Nanobody mutations against a bacterial phosphoribosyltransferase

A site built from a helix, strand segments and loops asks a binder to cover nonpolar side chains while also finding partners for charges and exposed backbone. Leptospira hypoxanthine phosphoribosyltransferase posed this problem to a nanobody. All structures and binding effects described here came from computation and should not be taken as laboratory results.

Target sequence: MKALFSEERIHNRVDELGREISRDFLGKELILIGVLNGGFIFTADLCRSIAIPHEIDFIGASSYGDEKESSGKIEYTKFLKRSIKGKSVLIVEDIVDTGRTLEFLVNDLMKHQPLSLKIAALFWKKEKANPHLYVDYYGFEIGDEYLVGYGLDHAGMYRNLPYVASLEPDDSKDD

Starting nanobody: QVQLQESGGGLVQAGGSLRLSCAASGNIRGMSIMGWYRQAPGKEREFVAAILLGGELNYADSVKGRFTISRDNAKNTVYLQMNSLKPEDTAVYYCASIRNDYWGQGTQVTVSS

The predicted pose of the binder on its target:
Amino acid sequence: MKALFSEERIHNRVDELGREISRDFLGKELILIGVLNGGFIFTADLCRSIAIPHEIDFIGASSYGDEKESSGKIEYTKFLKRSIKGKSVLIVEDIVDTGRTLEFLVNDLMKHQPLSLKIAALFWKKEKANPHLYVDYYGFEIGDEYLVGYGLDHAGMYRNLPYVASLEPDDSKDD
Amino acid sequence: QVQLQESGGGLVQAGGSLRLSCAASGNIRGMSIMGWYRQAPGKEREFVAAILLGGELNYADSVKGRFTISRDNAKNTVYLQMNSLKPEDTAVYYCASIRNDYWGQGTQVTVSS
Repeated sequence: MKALFSEERIHNRVDELGREISRDFLGKELILIGVLNGGFIFTADLCRSIAIPHEIDFIGASSYGDEKESSGKIEYTKFLKRSIKGKSVLIVEDIVDTGRTLEFLVNDLMKHQPLSLKIAALFWKKEKANPHLYVDYYGFEIGDEYLVGYGLDHAGMYRNLPYVASLEPDDSKDD
Repeated sequence: QVQLQESGGGLVQAGGSLRLSCAASGNIRGMSIMGWYRQAPGKEREFVAAILLGGELNYADSVKGRFTISRDNAKNTVYLQMNSLKPEDTAVYYCASIRNDYWGQGTQVTVSS
């Protein structure tokens, strides 16, 4: 395991993002939608860095049913409790790569007719991004690293690390 | 910087039709969701229609079946075809890039009974 982003570096960047979001959404009816499970820590820290009044809710989404084959199917594991109609929505993700889950969420949330919809991600794999699914607020650009910590997991483990690390290449043996 | 300009509004009798256009200038590559909103006097701005990611169309219930949103990417233009207009459709209509928070200046649509 190789440490890539220290607790201090993450904290400072989250504070910068919180200030930027506070300025951009001043006077708007803001609601943050944290994406579970990976986004829960980033959402918690980000909302505490946003100085303007806002609502918070969570949604759970996952790829379903693939042990051996990717199904490509996205299913909700948790639904919103709060209305987003007419509100300024900020989706809060841990990591965005190809954006398949995020594209599903964006289209589904738009059906509830928010006033606006923007995306925050702690990590963005910008070179792999869908050109129609840019990230409005991001912590760090990353490559192909397999990340753990700060809410990111491997097999349910490491979410509790206060920093972000990459798993070493030899972490998976036989599949 | 993107600028959005609506046109095609006006006065029309109930049951009539109008076609609104939204011309975009500047770099609109990366704009992912384009839509129309409207605001009647003394009311909140409300959603009308949008073209979602992948081209899926979304409409407010009040306009479903009467309005059609479309897009001509070669001309950087979004359209709203409004048929079977009702006095309740009277409003200023705004074009928006919903993900980018860009808004046009609006075009007035007035439907007389």

Numbering runs sequentially along each chain rather than by an antibody scheme, and residues belong to the nanobody unless assigned to the target. At the start, CDR2 lay against the target helix bearing N107, M110 and K111, while CDR3 reached target K28, I119, Y134 and D136. Framework Y37 hydrogen-bonded to the backbone of target P114 and L115. Each variant was made from, and compared with, the best design so far, called the parent.

1. The first variant changed CDR3: I to L at position 98, R to M at 99 and N to M at 100. I98 had packed on target M110. R99 had touched target I119 and formed a salt bridge with target D136, and both R99 and N100 had hydrogen-bonded to target Y134. Predicted affinity fell. The new side chains still packed on target M110, I119 and Y134, respectively, but the polar bonds were gone, and nonpolar contact probably could not replace them.

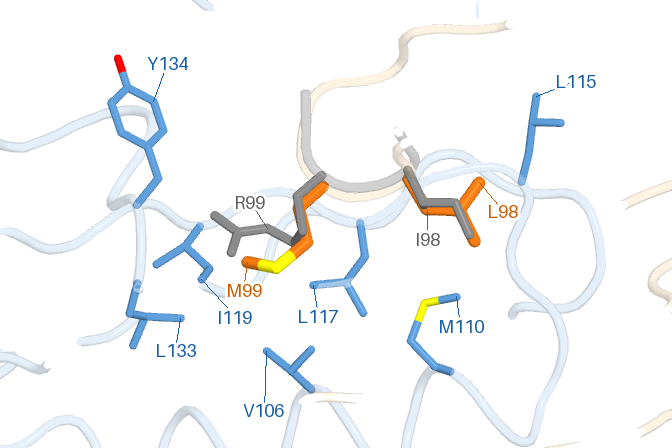
R99M and I98L near target M110, I119 and Y134, with old side chains gray, new ones orange and target residues blue. These views use one predicted model apiece and draw its polar contacts as dashes; some don't hold up in repeat predictions, and the text doesn't count them.

2. CDR2 received L to M at position 52, L to F at 53 and E to Q at 56. The leucines had rested on the target helix around N107, and E56 had paired with target K111. The calculation strongly disfavored this variant. M52 and F53 kept the helix contacts, and F53 also reached target L133, but neutral Q56 only grazed target N107 and K111. The lost salt bridge may have contributed.

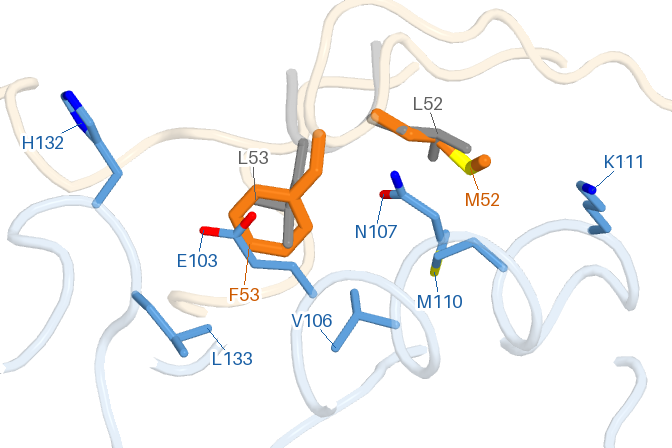
L53F and L52M beside target V106, N107, M110 and L133.

3. L to T at position 52 was paired with I to F at 98. Both old residues had touched target M110, and L52 also target N107. Predicted affinity dropped sharply. The model could not place the nanobody with confidence, so any explanation, such as a ring crowding target M110, remained conjecture.

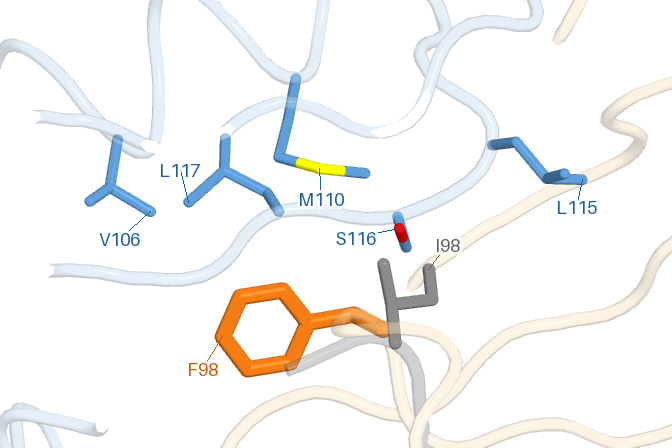
I98F near target M110 and L117, with the variant overlaid on the parent's pose.

4. In CDR1, I became R at position 28 and I became L at 33. I28 had no lasting target contact, and I33 only brushed target V106 and M110. Predicted affinity rose, and this variant became the parent. R28 made no steady contact either, but L33 packed on target M110, and the I98 backbone gained a hydrogen bond to the backbone of target L117. Leucine's different branching may have seated the nanobody more closely, although neither mutation was tested alone.

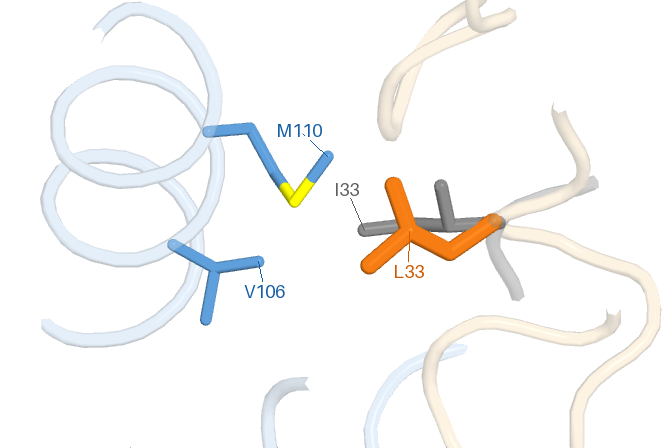
I33L beside target V106 and M110.

5. Next came G to S at position 54, E to I at 56 and N to W at 58. G54 had skimmed target E103, and E56 had paired with target K111. N58 had packed on that lysine and hydrogen-bonded to the backbone of target M110. The result was a large fall in predicted affinity. I56 and W58 both met target N107, and W58 also covered target M110 and K111. However, the salt bridge vanished, L52 lost its helix contacts and L53 left target E103, suggesting that the new side chains disturbed their neighbors.

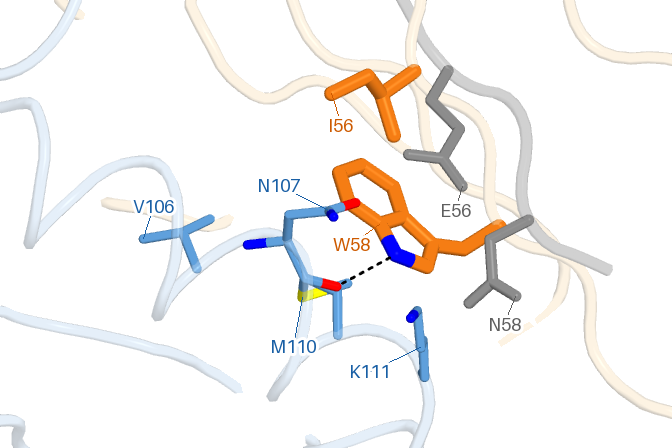
N58W and E56I along target N107, M110 and K111.

6. This variant combined R to Y at position 29, L to N at 52 and N to W at 58. R29 had rested on target Y134, L52 on target N107 and M110, and N58 against target M110 and K111. The calculation favored it, and all three mutations were carried forward. Y29 spread across target P131, H132 and Y134, and N52 hydrogen-bonded to target N107. W58 bonded to that residue's backbone and packed on target M110, as framework F47 now did, while L53 lost several helix contacts. Since W58 also appeared in variant 5, its value seemed to depend on context, perhaps on a polar neighbor at 52 or on keeping E56.

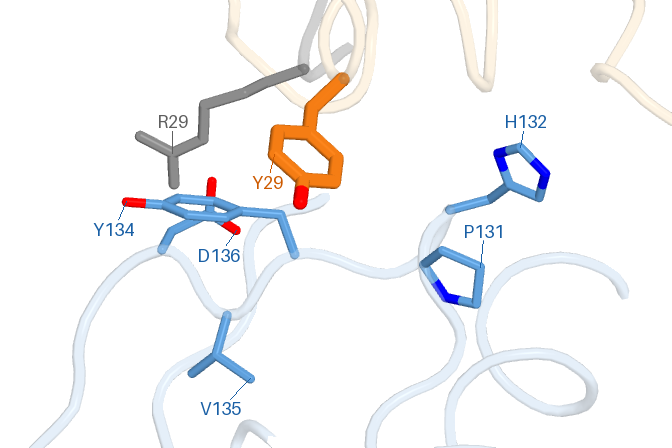
R29Y beside target P131, H132 and Y134.

7. The mutations were Y to I at position 29, S to E at 32 and N to A at 52. Y29 had covered target P131, H132 and Y134, S32 by now only grazed target H132, and N52 had bonded to target N107. Predicted affinity fell steeply. I29 reached only target Y134, E32 made glancing contacts, and A52 made no steady ones. Losing both a broad ring and a hydrogen bond was the likely cost.

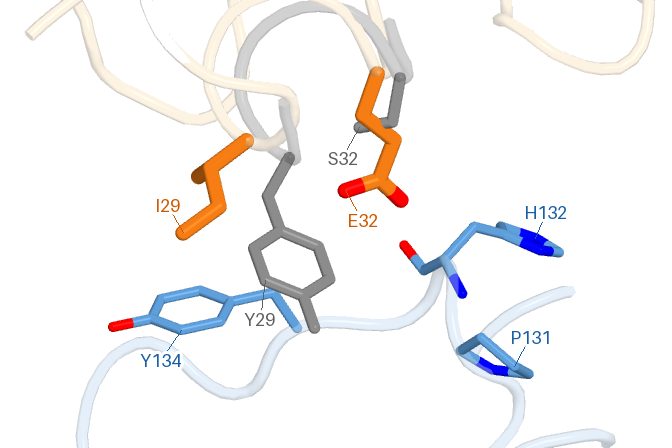
Y29I and S32E near target P131, H132 and Y134.

8. S to T at position 32 came with L to F at 33 and D to L at 101. S32 had brushed target H132, L33 had packed on target M110, and D101 had touched target S116 while forming a salt bridge with target K28. This combination was heavily disfavored by the calculation. No reliable complex emerged, but leucine could not have balanced the lysine's charge, and phenylalanine may have been too bulky.

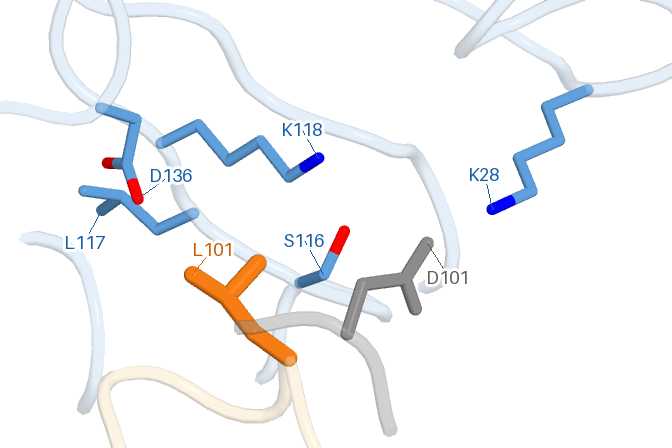
D101L near target K28, S116 and K118.

9. Position 33 went from L to T and position 52 from N to Q, altering contacts with target M110 and N107, respectively. Predicted affinity was far lower, and the binding geometry was uncertain. Threonine offers less nonpolar surface, and glutamine holds its amide one carbon farther out, so either could have spoiled a close fit.

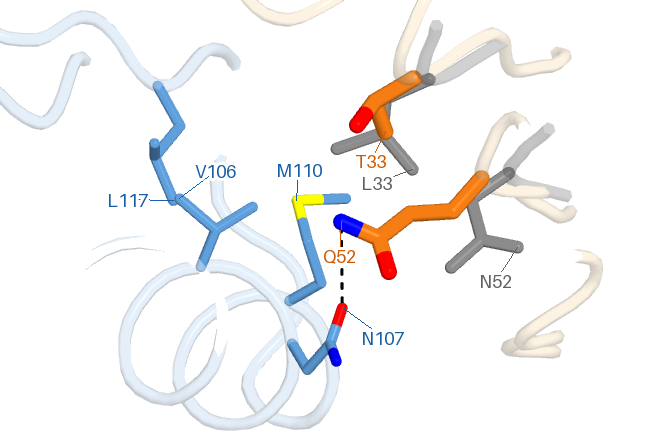
L33T and N52Q near target N107 and M110.

10. G to S at position 30 and M to L at 31 affected residues without steady target contact, while N to S at 100 replaced one that by now only skimmed target K118 and D136. Predicted affinity rose, making this the new parent. S30 and L31 still made no steady contact, and S100 grazed target K118. Elsewhere, R28 gained a hydrogen bond to the backbone of target P131, while L53 left target H132 and R99 left target I119. The contacts did not clearly explain the gain, though a change in loop shape was possible.

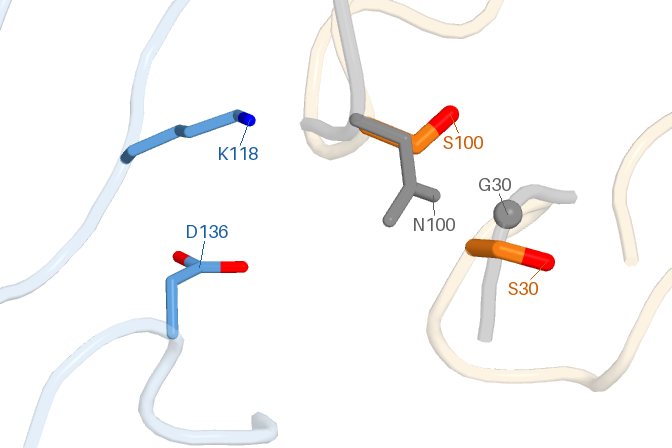
N100S and G30S, with target K118 and D136.

11. The variant carried Y to L at position 59, R to P at 99 and D to Q at 101. Y59 had lightly touched target Q113. R99 had bonded to the backbone of target L117 and Y134 and paired with target D136, and D101 had paired with target K28. The calculation disfavored it by a wide margin and gave no dependable pose. Removing the charges behind two salt bridges probably mattered, and proline may also have distorted CDR3.

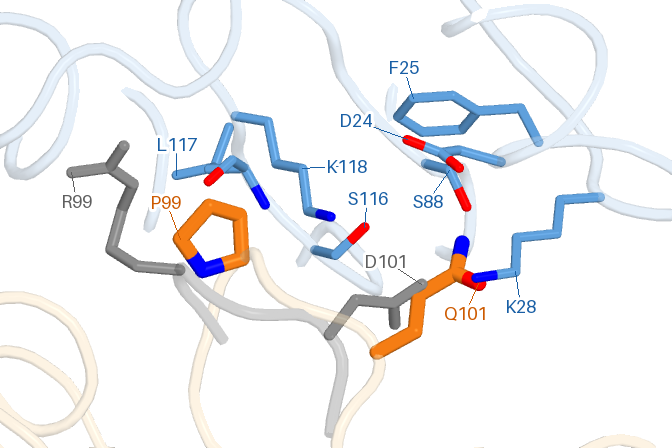
R99P and D101Q near target K28, L117 and K118, with the variant overlaid on the parent's pose.

12. Three rings were introduced: A to W at position 50, I to Y at 98 and D to Y at 101. A50 had grazed target M110, I98 had contacted target M110, S116 and L117, and D101 had paired with target K28. Predicted affinity fell greatly. The nanobody's placement was unresolved, leaving crowding and the missing negative charge as plausible causes.

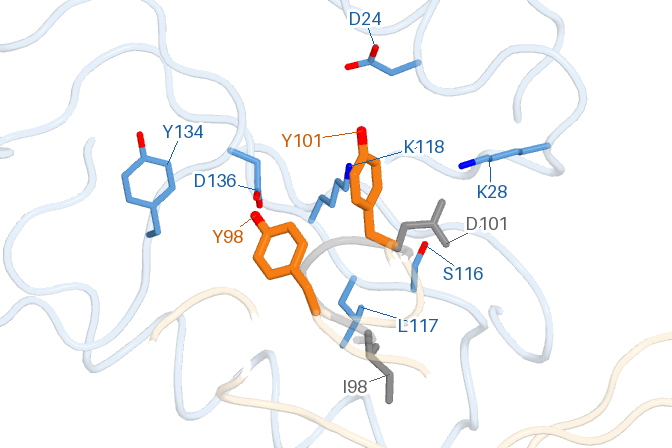
I98Y and D101Y near target K28, S116 and L117, with the variant superimposed on the parent's pose.

13. L to W at position 33 accompanied Y to L at 59 and I to G at 98. L33 and I98 had both packed on target M110, and Y59 had brushed target Q113. A steep decline in predicted affinity followed, with no trustworthy pose. Tryptophan may have overfilled one space while glycine emptied another and loosened the backbone that bonded to target L117.

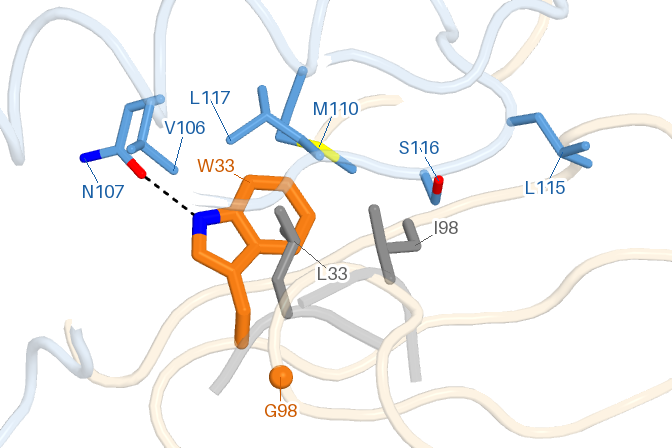
L33W and I98G around target M110 and L117.

14. E became Y at position 56, W became Y at 58 and D became H at 101. E56 by now only grazed target N107, W58 had covered target N107, M110 and K111, and D101 had paired with target K28. The calculation strongly disfavored the variant and could not settle on a complex. A smaller ring at 58 or the loss of the acid at 101 might have been responsible.

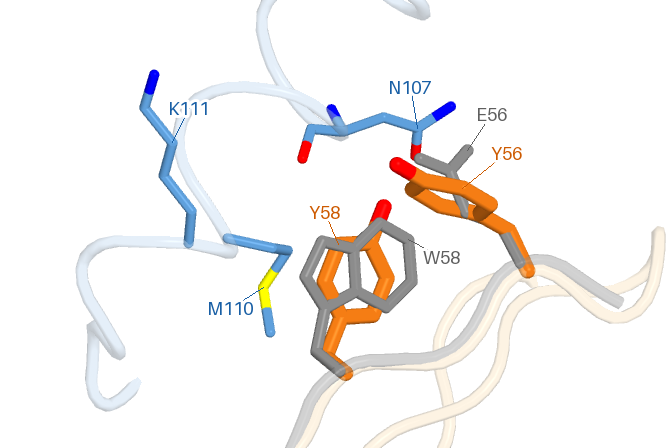
W58Y and E56Y by target N107, M110 and K111, with the variant overlaid on the parent's pose.

15. R to Q at position 28 joined L to A at 33 and E to R at 56. R28 had bonded to the backbone of target P131, L33 had packed on target M110, and E56 had skimmed target N107. Predicted affinity dropped markedly, and no confident arrangement was found. Alanine was probably too short to reach the methionine, and arginine at 56 may have been repelled by target K111.

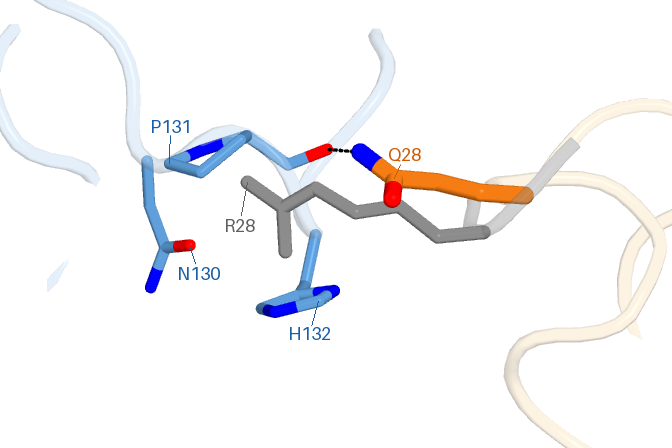
R28Q near target N130, P131 and H132.

Variant 10 was the best design overall, with a confidently modelled interface and a predicted affinity far above that of the start. It carried R28, Y29, S30, L31, L33, N52, W58 and S100 as its mutations.

Final nanobody: QVQLQESGGGLVQAGGSLRLSCAASGNRYSLSLMGWYRQAPGKEREFVAAINLGGELWYADSVKGRFTISRDNAKNTVYLQMNSLKPEDTAVYYCASIRSDYWGQGTQVTVSS

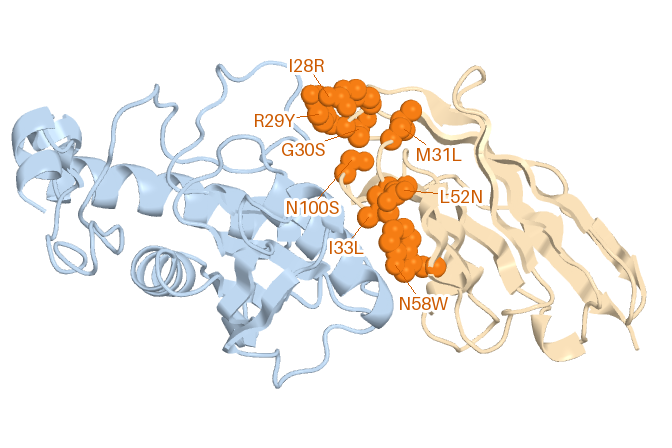
The final complex, with the target pale blue, the nanobody pale orange and the side chains that differ from the start as orange spheres.

Mutations always came in groups, so preferences at single positions remained inferences. The predictions favored enclosing target M110 with medium-sized aliphatic residues at 33 and 98 and aromatic ones at 47 and 58. Alongside tryptophan at 58, they favored a short amide at 52 for target N107. The target loop from P131 to Y134 suited a broad ring at 29, with R28 bonding to its backbone. A positive residue at 99 and a negative one at 101 complemented target D136 and K28, while framework Y37 and W103, never varied, held target L115. The calculations argued against aromatic or very small residues at 33 and 98, and against giving up either CDR3 charge. Every variant that replaced E56 was also disfavored, even though its salt bridge was absent from the final model.